Researcher: The target is the bacterial arabinose 5-phosphate isomerase KpsF: MRLRDLMTRDLPSAAPDDTIGEAARKMVAGDVKALPVCAEGRLVGILTDWDVTRAVAASASPTTEPVARWMSEQPVAAPPDALLTDASELMAQYQIHHLPVVRDGMVEGMVHLDVDWNRLGEAGMPAPSFQSRI

The starting nanobody, numbered sequentially along its chain, is: DVQLVESGGGLVQPGGSLRLSCAASGDIFRILDNGWYRQAPGKQRELVATITSDGSTNYADSVKGRFTISRDNAKNTVYLQMNSLRPEDTAVYYCNALIRNSDGVRMLYWGQGTLVTVSS

Co-folded model of the target and the binder:
């Protein structure tokens, strides 16, 4: 099974100069916990609900603070023809829960995996080659 | 985008040697990590060897001392030198690479695989 066969399409995205408040509203409206951050359709970062939480904890103003200041740069991504098993191993290795699917710099979708691989491993449930990592 | 192409597989006698190559082409700013994996018929795919951008290597216990991973950054190519081959080394060998592209995105790619058969 390849990522293009199961990825979420038509998801909301943020721009680097969006405010963190605008990004949070997009997450709520789209029922998502992460946004790809795109400039001219090209992936430049990823912003998670945890990043928004960090910004609020640091007393950043949700109406003025830009997404670019709080996003993760150099995001890990995979092409649409990647196998799900290969992408899942990558996500476990890097402890990422949201993987942008990218072709020629353009975001085509997002893959979401369960956030709690460490707890699955601790509960004795065998995972394939992507047992949780630190 | 990036394409990985393995070559160098084939039929070899026990005790023989092969050198696998995996050439990367396309939108490559820097190759970060490379790996070699293999899958024998009816078995799970297993790690054979890895090499990081700082040159650190790791090997499966079953190949230590017989196989050597190396890379040529100028050619964007990773190699697997396989010596003292045994029938149990028979498998399809796959390479992968984690590559930073021109947008700074870290992309994972896999090759299509190359068959190695060790038999009299």
């Amino acid at each position: 099974m390849r990522l293009r066969d199961l990825m979420t399409r038509d998801l909301p995205s943020a721009a680097p100069d969006d405010t963190i408040g605008e990004a949070a509203r997009k997450m709520v409206a789209g029922d998502v916990k992460a946004l790809p951050v795109c400039a001219e359709g090209r992936l430049v970062g990823i912003l998670t609900d945890w990043d928004v939480t960090r910004a609020v904890a640091a007393s950043a103003s949700p109406t003025t603070e830009p997404v670019a200041r709080w996003m993760s740069e150099q995001p890990v991504a995979a092409p649409p023809d990647a196998l799900l098993t290969d992408a899942s191993e990558l996500m476990a290795q890097y402890q990422i829960h949201h993987l942008p699917v990218v072709r020629d710099g353009m975001v085509e979708g997002m893959v979401h995996l369960d956030v709690d691989w460490n707890r699955l491993g601790e509960a004795g449930m065998p995972a394939p080659s992507f047992q949780s990592r630190i | 985008d990036v394409q990985l192409v393995e070559s160098g597989g084939g039929l070899v006698q026990p005790g023989g040697s092969l050198r696998l190559s995996c050439a990367a082409s396309g939108d490559i700013f820097r190759i970060l990590d490379n790996g070699w994996y293999r899958q024998a018929p009816g078995k799970q795919r297993e790690l054979v060897a890895t090499i990081t951008s700082d040159g650190s290597t790791n090997y499966a216990d079953s190949v230590k001392g017989r196989f050597t991973i190396s890379r040529d950054n100028a050619k964007n190519t990773v190699y697997l030198q396989m010596n003292s081959l045994r029938p149990e080394d028979t498998a399809v060998y796959y390479c992968n690479a984690l590559i930073r592209n021109s947008d700074g995105v870290r992309m994972l790619y896999w090759g299509q695989g190359t068959l190695v058969t060790v038999s009299s």

Modeller: Every structure and binding outcome here is computed, not measured.

Researcher: Binder I99, in CDR3, has no steady contact with the target. I'm deciding whether to order I99->V. Is it predicted to bind better or worse than the start?

Modeller: Far better, and it becomes the working design. The smaller valine makes no steady contact either. Binder D1 gains packing against target D104 and a hydrogen bond to its backbone, so the effect may be indirect.

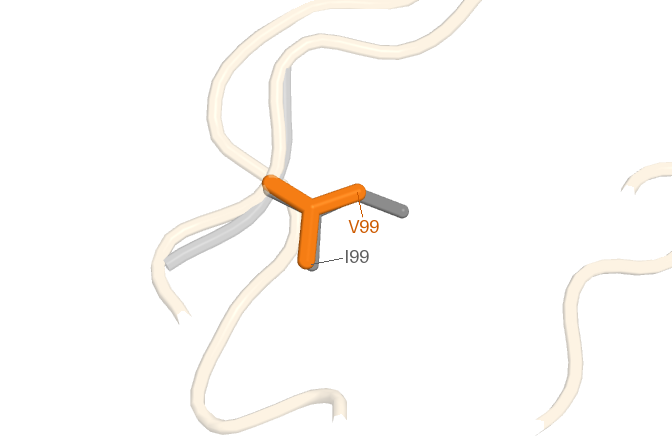
The I99->V edit, old side chain gray and new orange, with no target residue (blue in close-ups) near enough to draw. Dashes in these pictures mark polar contacts in a single prediction; the text counts only contacts that most of the models share.

Researcher: Binder S53 in CDR2 has no steady contact, while L108 in CDR3 lies against target L90 and pairs backbones with A77. Up, down or flat: predicted binding after S53->W with L108->Y?

Modeller: Sharply down. No reliable pose emerges, so there are no new contacts to read, and neither edit can be blamed alone.

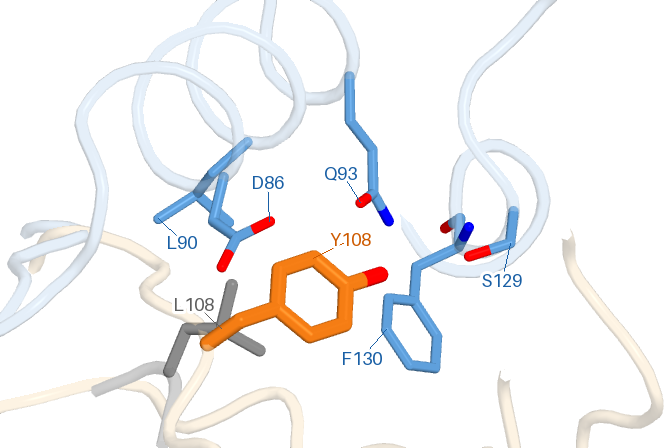
L108->Y laid onto the earlier pose, near target D86, L90 and Q93.

Researcher: Binder R100, in CDR3, hydrogen-bonds to target Q74. Does R100->K, with L108->P at the leucine touching target A77 and L90, bind less well than the working design?

Modeller: Yes, less well in the prediction. K100 keeps the bond and adds packing, while P108 touches target A78, P79 and L90. The pose shifts: binder D33 bonds to target Y94, and binder D1 loses its bonds to target D104. The backbone bond from 108 to A77 also goes. Proline lacks an amide hydrogen, which could explain that, but the edits aren't separated.

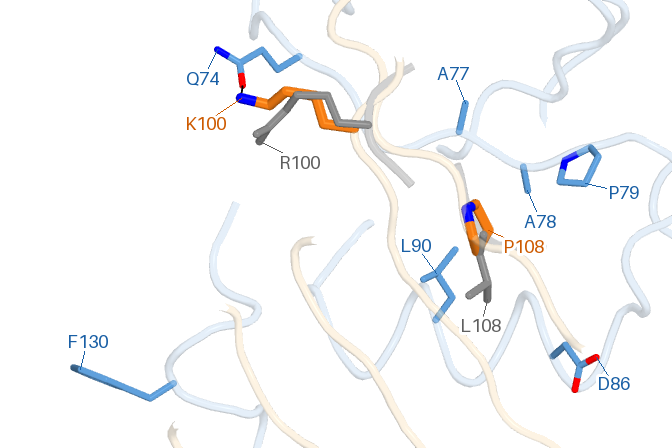
L108->P and R100->K, with target Q74, A77, P79 and L90.

Researcher: Binder D33 in CDR1 and T52 in CDR2 have no lasting target contacts. Is D33->M with T52->N better or worse?

Modeller: Much worse; predicted binding drops, and the binder can't be placed with confidence. The contacts don't explain why.

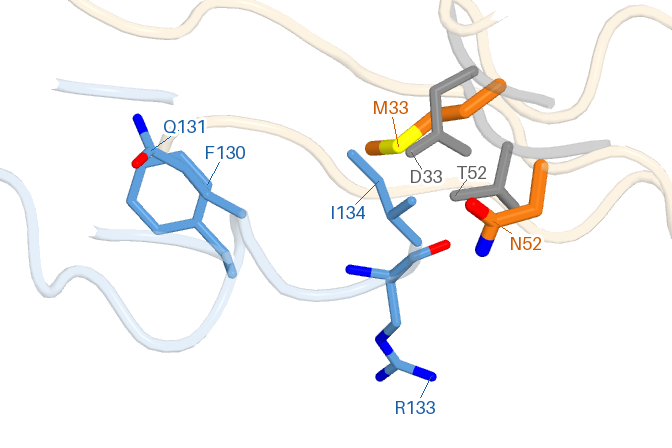
D33->M and T52->N, with target F130, Q131, R133 and I134.

Researcher: Binder L98, in CDR3, rests against target Y94. Up, down or flat after L98->F?

Modeller: Predicted binding goes up, and the edit joins I99->V in the working design. F98 keeps Y94 and also reaches target V76. The larger ring probably covers this hydrophobic patch more fully.

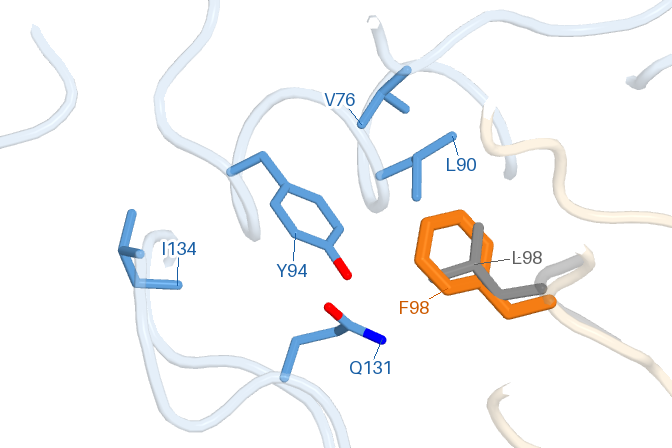
L98->F, with target V76, L90 and Y94.

Researcher: Neither R30 nor D33 in the binder's CDR1 holds a steady contact. Does R30->S with D33->K bind less well?

Modeller: No, it's predicted to bind better, and both edits are carried forward. Neither new residue contacts the target steadily, so the gain is unexplained and belongs to the pair.

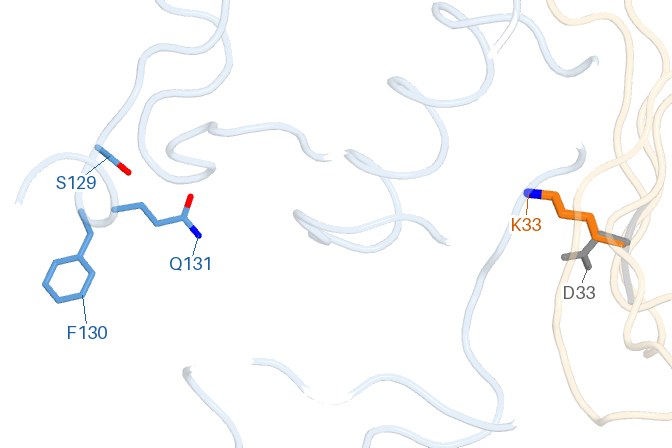
D33->K, with target S129, F130 and Q131.

Researcher: In CDR3, binder L108 sits against target L90, and binder Y109 against target P79. Would L108->F with Y109->R bind better or worse?

Modeller: Far worse, the prediction says, with no dependable pose. The design with tyrosine at 108 also fares this way, suggesting limited room for a ring, though each carries a second edit.

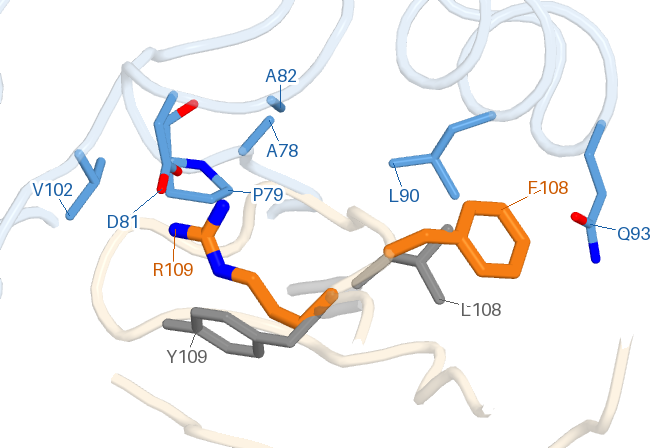
L108->F and Y109->R laid onto the earlier pose, near target P79, D81 and L90.

Researcher: Binder R106, in CDR3, hydrogen-bonds to the backbone of target Q74, lies on V76, and pairs backbones with P75 and A77. Which way does binding go after R106->D?

Modeller: Down, as modelled. The backbone pairing survives, but the Q74 bond and V76 packing are lost. Aspartate is probably too short, and it cannot donate hydrogen bonds as arginine's side chain does.

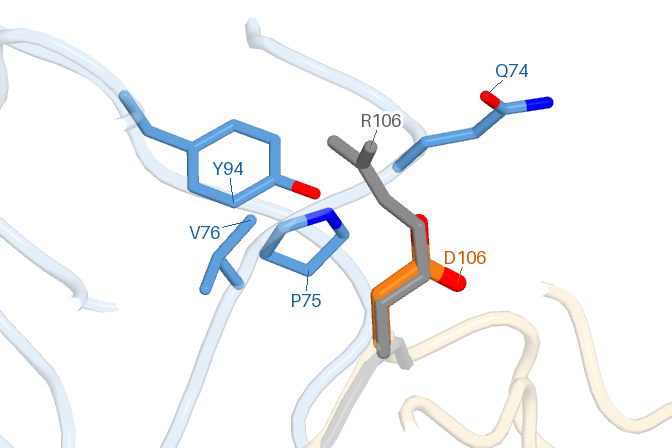
R106->D, with target Q74, P75, V76 and Y94.

Researcher: R100->L replaces the binder arginine that hydrogen-bonds to target Q74. Does that design bind less well?

Modeller: No, it's expected to bind about as well, and the working design keeps R100. Leucine leans against Q74 instead, so either the bond matters little or packing makes up for it.

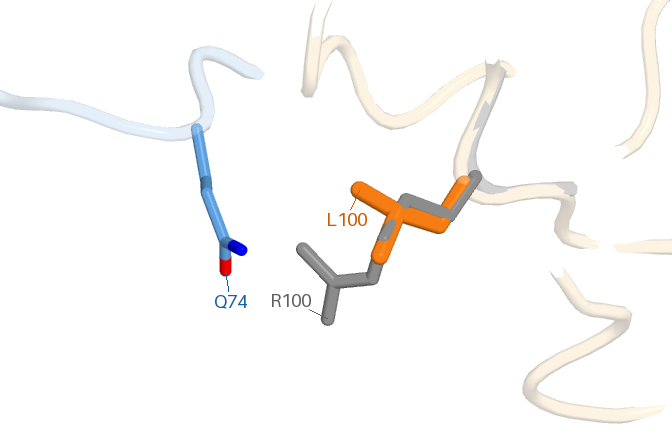
R100->L beside target Q74.

Researcher: Binder G104, in CDR3, only grazes target Q74. If I order G104->Q, should I expect better or worse binding?

Modeller: Neither; the prediction is about the same, so glycine stays. Glutamine just brushes target Q74 and P75, probably too lightly to matter.

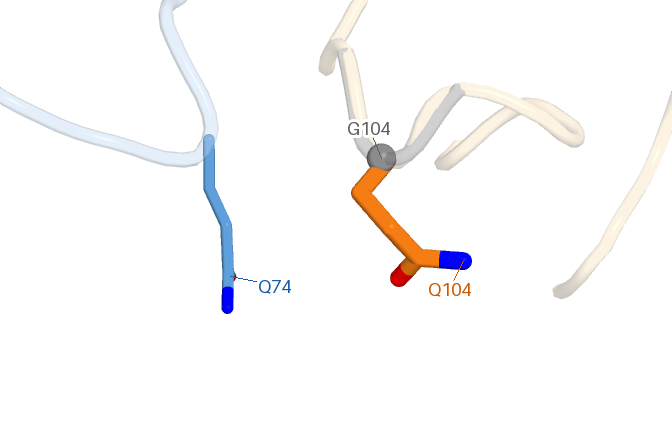
G104->Q beside target Q74.

Researcher: Binder F98 covers target V76 and Y94, and S102, also in CDR3, skims target R42. Up, down or flat after F98->V with S102->W?

Modeller: Computed binding is far down. V98 hardly reaches Y94, W102 finds no steady contact, and binder D1 comes off target R103. Losing the ring's packing is a plausible cause, given the gain from L98->F, but the tryptophan may contribute.

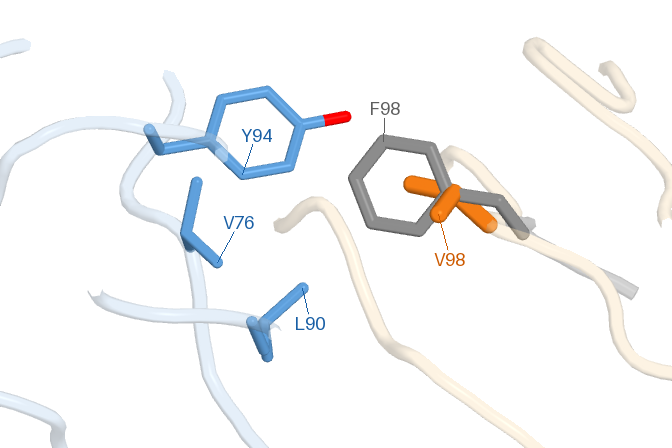
F98->V, with target V76, L90 and Y94.

Researcher: Back at binder R106, which runs along target Q74 to A77, does R106->W bind less well?

Modeller: Yes, it's predicted to bind much less well. Tryptophan keeps the backbone pairing and touches target Q74, V76 and F130, but the bond to Q74's backbone goes, as does binder R100's bond to Q74. Extra packing apparently can't replace arginine's polar contact.

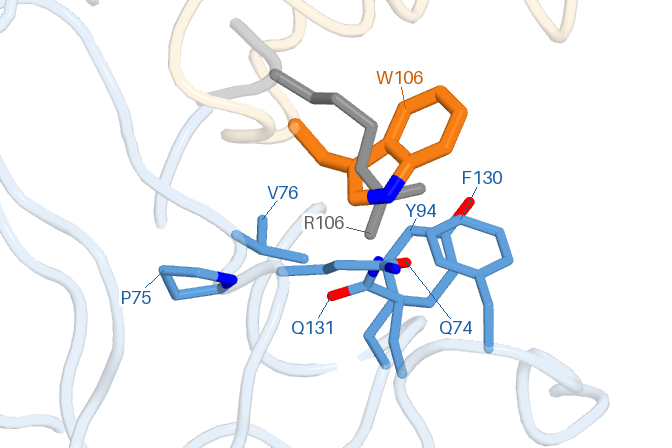
R106->W, with target Q74, V76, Y94 and F130.

Researcher: Binder M107, in CDR3, nestles among target A77, A78, P79 and V102. Is M107->W better or worse than the working design?

Modeller: Far worse in the prediction, with no trustworthy pose. Flexible methionine probably fits a space that a rigid, bulky indole cannot.

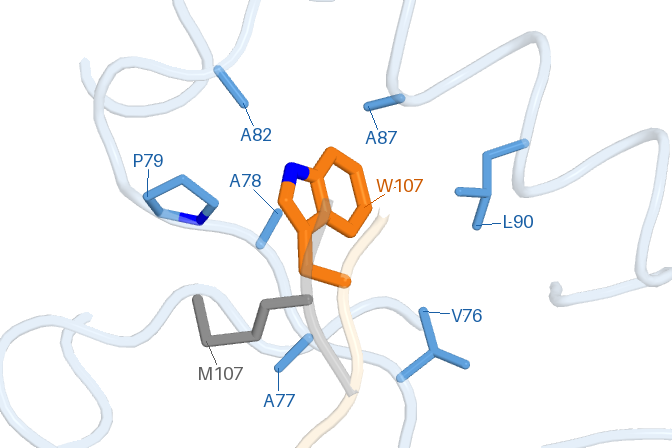
M107->W, with target A77, A78, P79 and L90.

Researcher: R106->Y replaces the binder arginine that bonds to the backbone of target Q74 and rests on V76. Up, down or flat?

Modeller: Down; modelled binding drops steeply. Tyrosine lies against target Q74 and V76 and keeps the backbone pairing, but the bonds to Q74 from binder positions 106 and 100 vanish again. Aspartate, tryptophan and tyrosine all lose the bond to Q74's backbone, so it probably matters. The rings may cost more because they also disturb their neighbours.

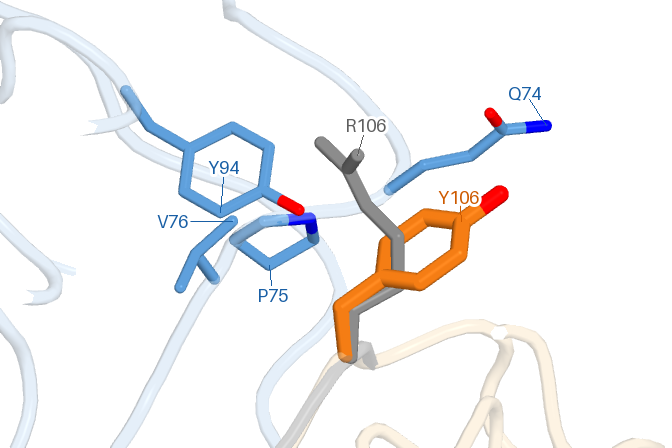
R106->Y, with target Q74, P75, V76 and Y94.

Researcher: Binder G104 has only a faint contact with target Q74. Does G104->L bind less well?

Modeller: No, about as well by prediction, and glycine stays. Leucine does settle against Q74, but this position seems to tolerate larger side chains without rewarding them.

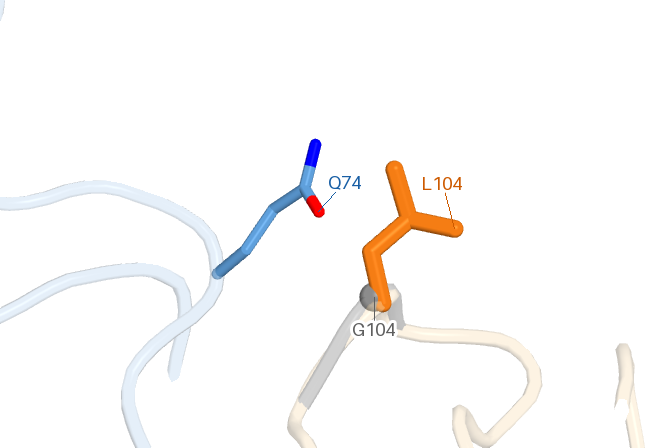
G104->L beside target Q74.

Researcher: Which design is best overall?

Modeller: The one carrying R30->S, D33->K, L98->F and I99->V. It has a confidently modelled interface and is predicted to bind far better than the start: DVQLVESGGGLVQPGGSLRLSCAASGDIFSILKNGWYRQAPGKQRELVATITSDGSTNYADSVKGRFTISRDNAKNTVYLQMNSLRPEDTAVYYCNAFVRNSDGVRMLYWGQGTLVTVSS

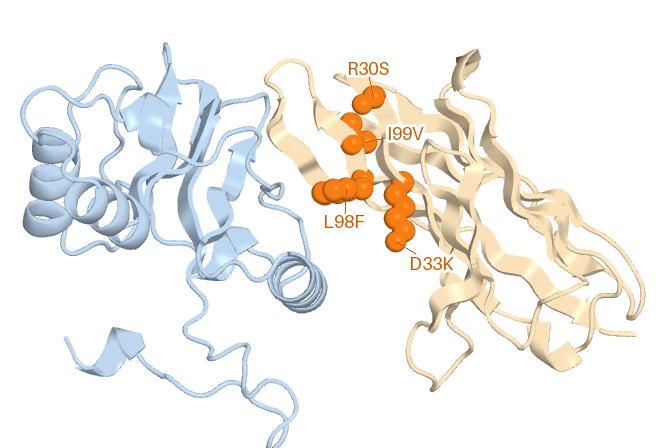
The final complex, target pale blue and binder pale orange, with side chains changed from the start as orange spheres.

Researcher: What does this target want from a binder?

Modeller: The predictions favor a CDR3 that pairs its backbone with target P75 and A77. They favor arginine at 106 for the backbone of target Q74, methionine at 107 against target A77 to P79 and V102, and phenylalanine at 98 across target V76 and Y94. Binder L108 and Y109 cover target L90 and P79, though they change only alongside other edits. Salt bridges join binder D103 to target R42 and binder R45 to target D86, both untested.

Away from direct contact, the predictions prefer binder V99 and the S30 and K33 pair. Near target Q74, binder positions 100 and 104 tolerate the single edits tried. The predictions argue against aspartate or aromatics at 106 and tryptophan at 107 and, less certainly, against proline or aromatics at 108 and a small side chain at 98.